Researcher: Which surface of the target does this nanobody cover?

Modeller: A mostly helical face of an HPt (histidine-containing phosphotransfer) domain from Thiohalophilus, with hydrophobic side chains flanked by polar and charged ones. Every structure and outcome here is calculated, and none is measured.

Researcher: The target sequence is: MAENSSSTDNRALLDKDQALEQAGGSESLARELFGMLLDDLPVLRQQLQQAIADDRADAMWDHAHKLYGSTVYCGVPALREAARAMEECIKQQNKAELTACFAQLAAEIERLLEQGPQLTEQLRRDE

The starting nanobody is: QVQLQESGGGLVQAGGSLRLSCAASGNTLSRSAVGWYRQAPGKEREFVAAILRSDNIFYADSVKGRFTISRDNAKNTVYLQMNSLKPEDTAVYYCASYLNDYWGQGTQVTVSS

Computed backbone of the complex, before any changes:
């Protein structure tokens, strides 16, 4: 039975309060930053995946760092943590761990992309 | 790896103007979304203005009509023109690229009454 509280579940897919705070309380800015993230993620994922396949350490870092930066201001703590972890995997230069780190990051990207429209609506003030 | 450099701060009397610059090395700002934030002593960092890749521009209510953000792609620089400055605008101003989690050392703006 899945527990209601574990340390891995304290990272929300979208944290609306954080997204609005980073956007100065502007819903429209928060939505535009989130939309920009959704637009960038497929390309960033592919670029990182290709860099790993090519075993290009400099390209891996550049793409992972860019991906991490794109998550910082959007209130997406789960994806941000996966991106930070991916950066650490690359810094440690442990090839066996790169595949596992990338799989976790890709899973978080897919979760966000699948829920993108619903999450975008959460950034509207309907109340 | 990427370094953002803020400049243009200083001491100015209320009603005066300053232009801040945000220049990047090792990365281009021409296809970036850039924001300005500020932090006064003893207060939390607050949003000031942003310019997105679409050139859509956003301002905090407290600066709207007085501040103008712009981008010069040839110089790889984002500017914040600050007019009609008030003592409440006194703060350290930071630029941030929404592609990187990086803050420079900031530039001090002090507005005397």

Numbering runs sequentially along each chain, with no antibody scheme. How do they meet?

Modeller: The binder's F47, L52 and F58 gather around target L29. Binder A33 and R53 rest on target M36, and R53 forms a salt bridge with target D40. From CDR3, Y98 lies against target L33 and Y73.

Researcher: What does L52F/F58W do in CDR2?

Modeller: Predicted affinity is far lower. Originally both binder residues touch target L29 and E32, with F58 also reaching S28, but the mutant has no reliable pose. Enlarging two neighbours may crowd the interface, though this pair alone cannot show which matters.

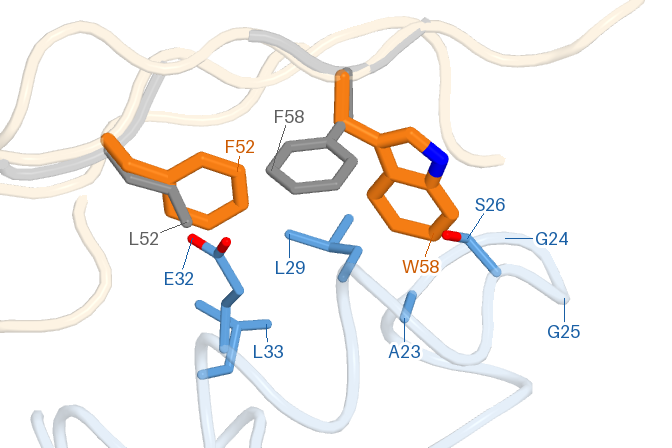
L52F/F58W overlaid on the earlier pose near target L29 and E32, with old side chains gray, new ones orange and target residues blue. Each close-up shows one of several predicted models, with close polar atoms joined by dashes; the text goes by what most predictions agree on, which may be fewer bonds.

Researcher: And L52F alone?

Modeller: It comes out far behind in the prediction, again without a dependable pose. This mutation is therefore enough to cause the loss. Phenylalanine is hydrophobic like leucine, but its broad, rigid ring may fit poorly against target L29 and E32.

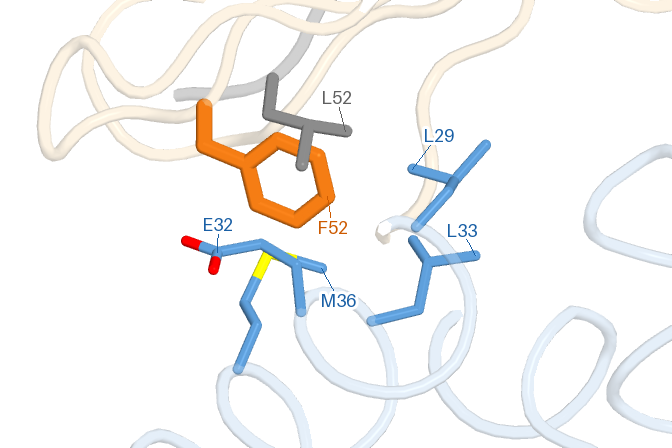
L52F beside target L29, E32, L33 and M36.

Researcher: What about N100T/D101G in CDR3?

Modeller: The modelled interaction gets stronger, and this mutant becomes the current lead. N100 only grazes target G69 and Y73, whereas T100 rests on K66. G101 gives up the aspartate's contacts with target Y68 and V72 and lies lightly by G69 and S70. Binder Y37 gains target Y73 and binder L99 gains D40, while F58 loses E32. Glycine may let the loop settle differently, but the credit belongs to the pair.

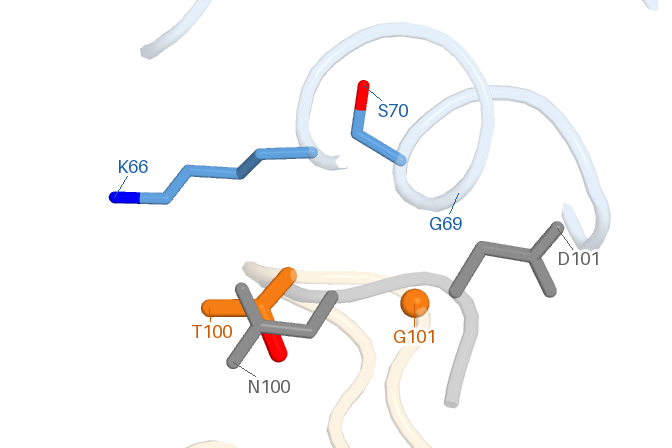
N100T/D101G near target K66, G69 and S70, with the old binder overlaid on the new pose.

Researcher: With those carried forward, how does T100Q fare?

Modeller: Predicted affinity is about the same, so the lead stays. Glutamine leans on target K66 as threonine does, and binder L99 shifts from target D40 to M36. The longer polar side chain brings no evident benefit.

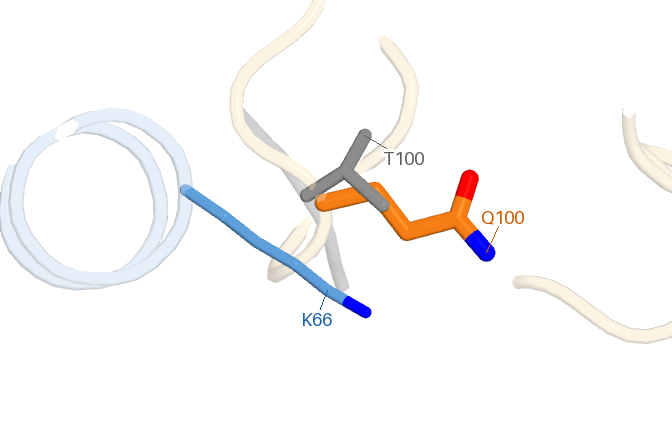
T100Q beside target K66.

Researcher: What happens with Y98I/T100S?

Modeller: That pair is predicted to weaken binding. I98 keeps the tyrosine's partners, target L33 and Y73, but S100 only brushes K66 and G69, and binder L99 again trades D40 for M36. Both replacements are smaller, so either could cost some close packing.

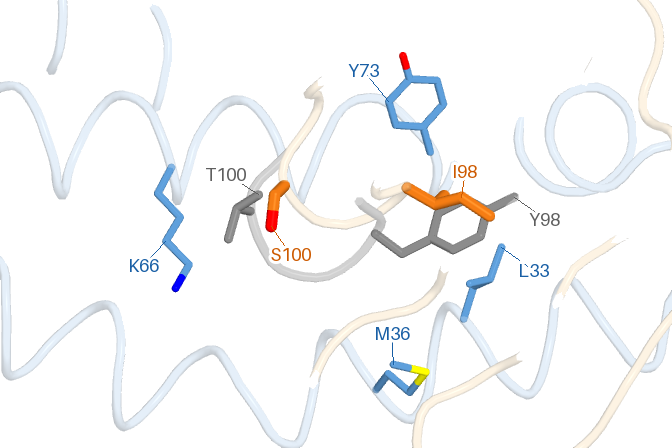
Y98I/T100S with target L33, M36, K66 and Y73.

Researcher: And Y98D/T100Q?

Modeller: The modelled interaction gets much weaker. D98 loses target L33 and Y73 and finds no stable partner, while position 100 moves from K66 to Y73. Since T100Q alone makes little difference, Y98D is the likely cause. A short, charged side chain is a poor substitute for a ring on a hydrophobic patch.

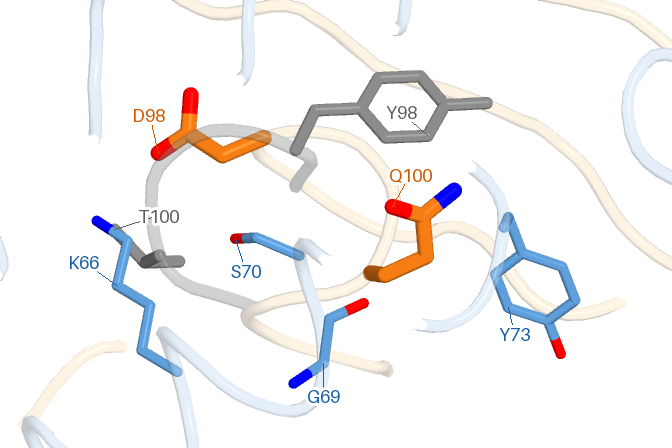
Y98D/T100Q near target K66, G69, S70 and Y73, with the old binder overlaid on the new pose.

Researcher: How does L52G/Y102P compare with the current lead?

Modeller: It comes out behind in the prediction. G52 loses target L29 and scarcely reaches E32, and P102 loses the tyrosine's light touch on target H65. Binder L99 and T100 also let go of D40 and K66. Glycine may leave a gap and proline may distort CDR3, but their effects cannot be separated.

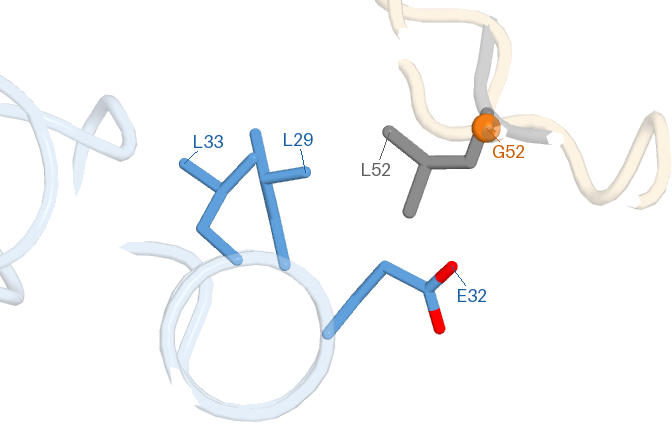
L52G beside target L29, E32 and L33.

Researcher: What does T100V do?

Modeller: Predicted affinity is essentially unchanged, and T100 stays. Valine has a similar shape and also rests on target K66, though binder L99 loses D40. The threonine hydroxyl appears dispensable, perhaps because the contact uses lysine's hydrocarbon stem.

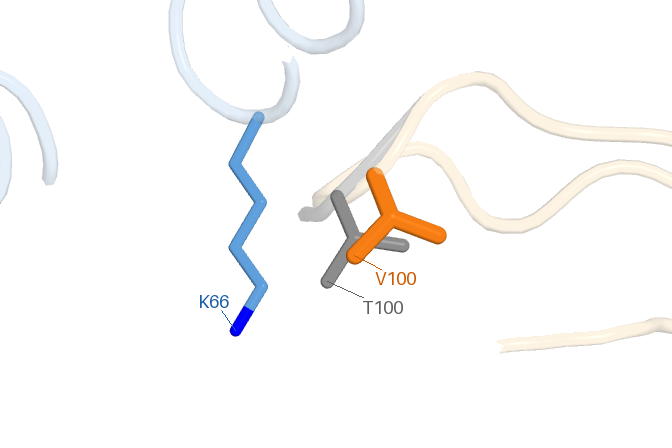
T100V beside target K66.

Researcher: What about F58W by itself?

Modeller: Predicted affinity is higher, making this the current lead. F58 touches target S28 and L29, and W58 keeps both, reaches E32 and adds a hydrogen bond to S28. Tryptophan offers a broader ring and an NH donor, which plausibly suits this partly polar edge. The gain comes despite binder N56 losing its hydrogen bond to E32 and L99 losing D40.

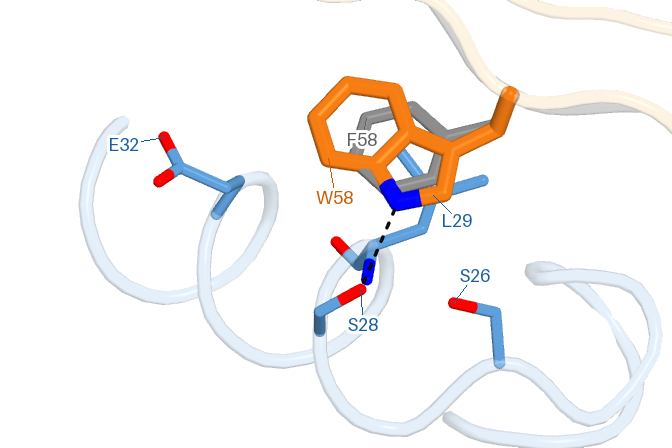
F58W with target S26, S28, L29 and E32.

Researcher: From that lead, how does L52V/W58L fare?

Modeller: It is predicted to weaken binding sharply. V52 retains target L29 and E32 but falls short of M36, which leucine touches in this lead. L58 sits against S26 and L29, losing E32, S28 and the hydrogen bond. Shrinking both neighbours probably leaves this helix poorly covered.

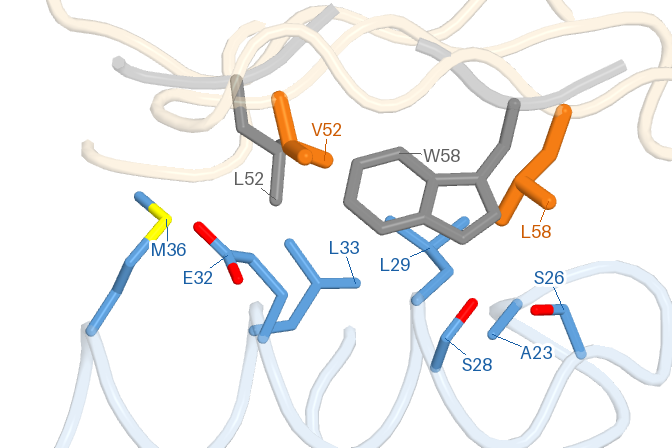
L52V/W58L near target S26, S28, L29, E32 and M36.

Researcher: And A33V/Y98T/T100Q?

Modeller: This mutant falls far behind in the prediction. In the lead, A33 of CDR1 touches target M36, Y98 touches L33 and Y73, and T100 touches K66. The mutant has no trustworthy pose to compare. Losing the ring or crowding M36 with valine could each contribute.

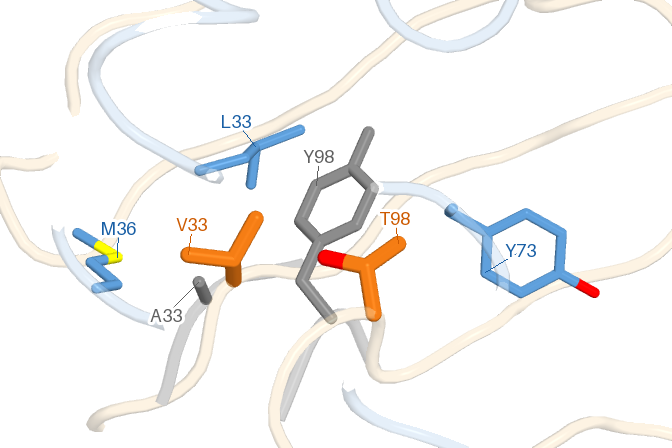
A33V and Y98T near target L33, M36 and Y73.

Researcher: What comes of S97A/L99W/Y102A in CDR3?

Modeller: The modelled interaction gets weaker. W99 leaves the leucine's place on target M36 and only skims K66 and S70. A97 loses a faint contact with Y73, and A102 loses H65. Binder W103 gains Y73, but binder A50 and R53 lose L29 and M36. The bulky tryptophan may shift the fit, although it is one of three changes.

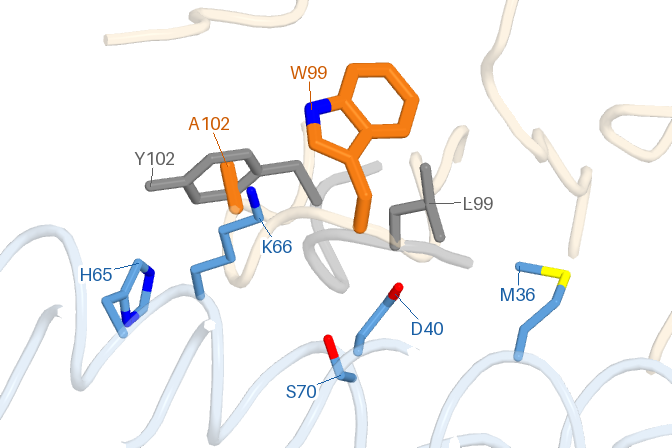
L99W and Y102A with target M36, D40, H65, K66 and S70.

Researcher: And L99F/G101E?

Modeller: Predicted affinity is lower. F99 keeps target M36 and adds S70, while E101 presses on Y68, G69 and V72, where glycine only lightly meets the helix. The added contacts do not explain the loss. Possibly the larger side chains hinder the loop's close approach, or glutamate is costly to shield from water.

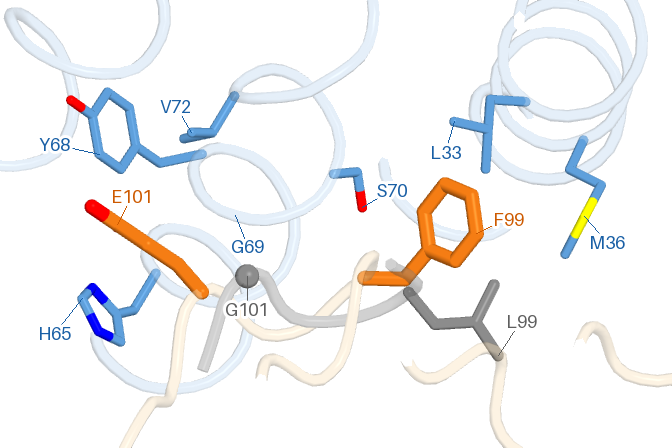
L99F/G101E near target M36, Y68, G69, S70 and V72.

Researcher: What does L52F do on the current lead?

Modeller: It is predicted to weaken binding greatly. F52 retains leucine's contacts with target L29, E32 and M36 and adds L33. Binder W103 gains packing and a hydrogen bond with target Y73, but binder R53 loses M36 and A96 loses Y73. The ring seems to displace other parts of the interface, so touching more residues need not mean fitting better.

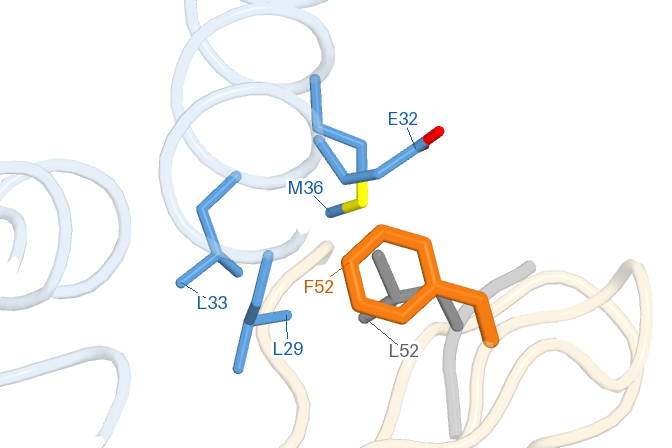
L52F among target L29, E32, L33 and M36.

Researcher: How about W58F/Y98Q?

Modeller: The modelled interaction is much weaker. F58 loses target E32 and the hydrogen bond to S28. Q98 replaces firm contact with L33 and Y73 by glancing touches on L33, M36, L37, S70 and C74. Binder Y37 and A96 also lose target Y73, though W103 gains it. Undoing F58W probably costs something, and polar glutamine likely compounds it.

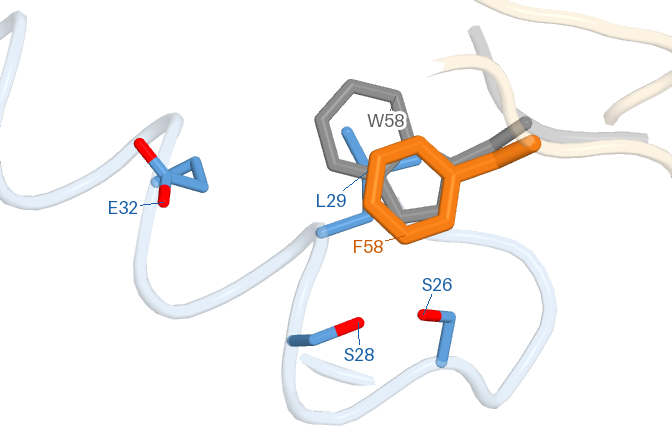
W58F beside target S26, S28, L29 and E32.

Researcher: What is the outcome for V34I/S97E/L99A?

Modeller: It comes out ahead in the prediction and becomes the current lead. Position 34 in CDR1 has no lasting target contact before or after, and E97 loses serine's faint touch on Y73. A99 gives up target M36 and just grazes D40, K66 and S70. These contacts do not account for the gain. Less bulk at 99 or a better supported loop might, but no mutation is isolated.

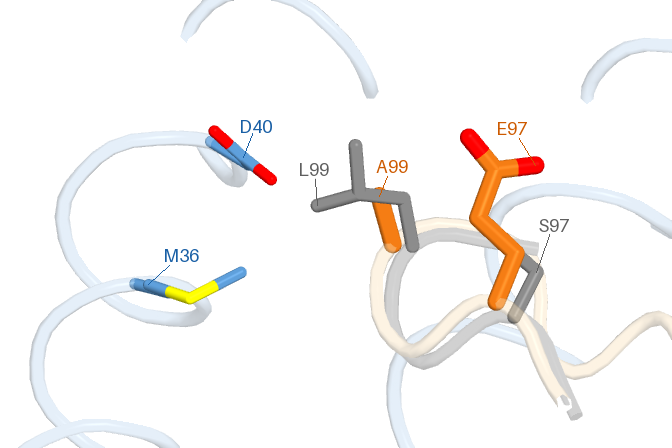
S97E and L99A with target M36 and D40.

Researcher: Keeping those three, what does Y98N do?

Modeller: Predicted affinity drops a long way, and no reliable pose remains. Tyrosine spans target L33 and Y73, and a small polar amide presumably cannot cover that surface. As a single mutation, this is the clearest evidence on position 98.

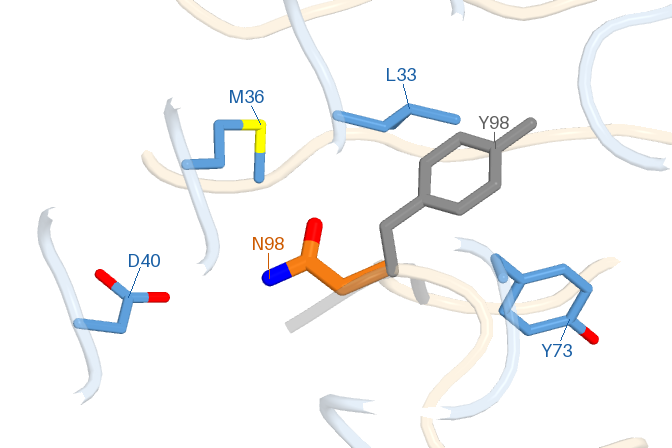
Y98N overlaid on the earlier pose near target L33, M36 and Y73.

Researcher: And A50E in CDR2?

Modeller: The modelled interaction gets far weaker. Alanine's methyl group sits against target L29, while the mutant cannot be placed with confidence. Glutamate would probably force both bulk and charge into a tight hydrophobic spot.

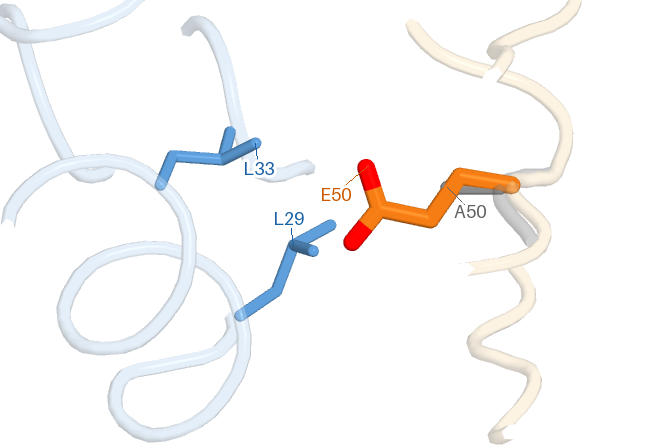
A50E overlaid on the earlier pose beside target L29 and L33.

Researcher: What about L52R/W58F?

Modeller: It finishes far behind in the prediction. The lead has L52 on target L29 and E32 and W58 hydrogen bonded to S28, but this mutant has no credible pose. Arginine could in principle pair with E32, yet it may be too long and polar beside L29. The simultaneous loss of tryptophan leaves its share uncertain.

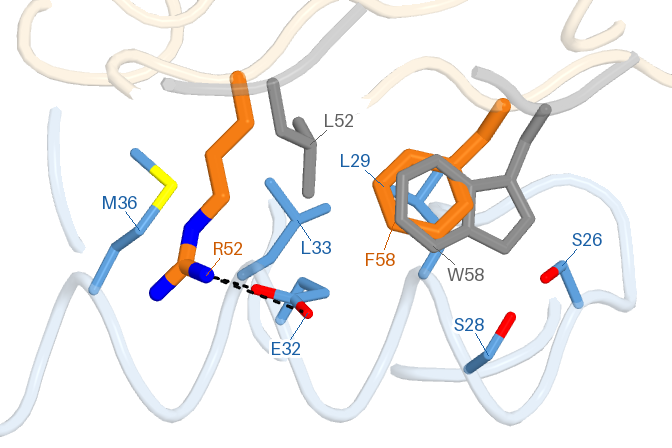
L52R/W58F near target S28, L29, E32 and M36.

Researcher: Which design is best overall?

Modeller: The one carrying V34I/F58W/S97E/L99A/N100T/D101G, with a confidently modelled interface and predicted affinity far above the start. Its sequence is: QVQLQESGGGLVQAGGSLRLSCAASGNTLSRSAIGWYRQAPGKEREFVAAILRSDNIWYADSVKGRFTISRDNAKNTVYLQMNSLKPEDTAVYYCAEYATGYWGQGTQVTVSS

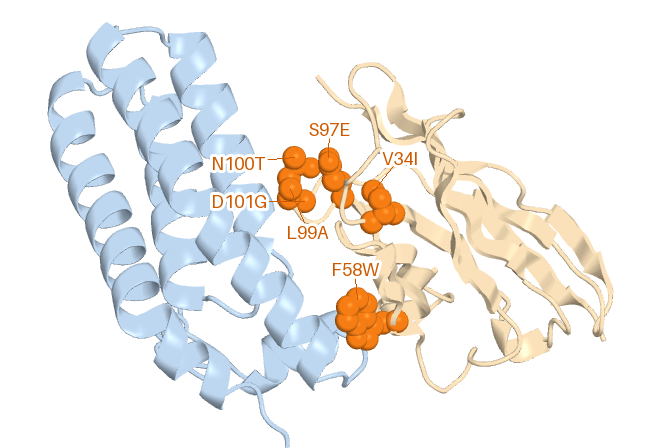
The final complex, with the target pale blue, the binder pale orange and side chains that differ from the start as orange spheres.

Researcher: So what does this target want from a binder?

Modeller: The predictions favor closely fitted hydrophobic cover for target L29, L33 and Y73. Around L29, that means binder F47, a small A50, leucine at 52 and tryptophan at 58, which also hydrogen bonds to target S28. Binder Y98 spans L33 and Y73, with Y37 and A96 also meeting Y73.

Polar contacts surround these. Binder R53 pairs with target D40 and joins A33 on M36, framework Y37 and R45 hydrogen bond to Q22, and R45 also bonds to Y73. Binder G101 makes a backbone hydrogen bond with target G69. Small residues at 99 and 101 appear favored, though only combined mutations support this, while position 100 accepts threonine, valine or glutamine.

The predictions argue against a ring at 52, glutamate at 50 and small or polar replacements at 98. More tentatively, they discourage shrinking 52 or putting an aromatic at 99.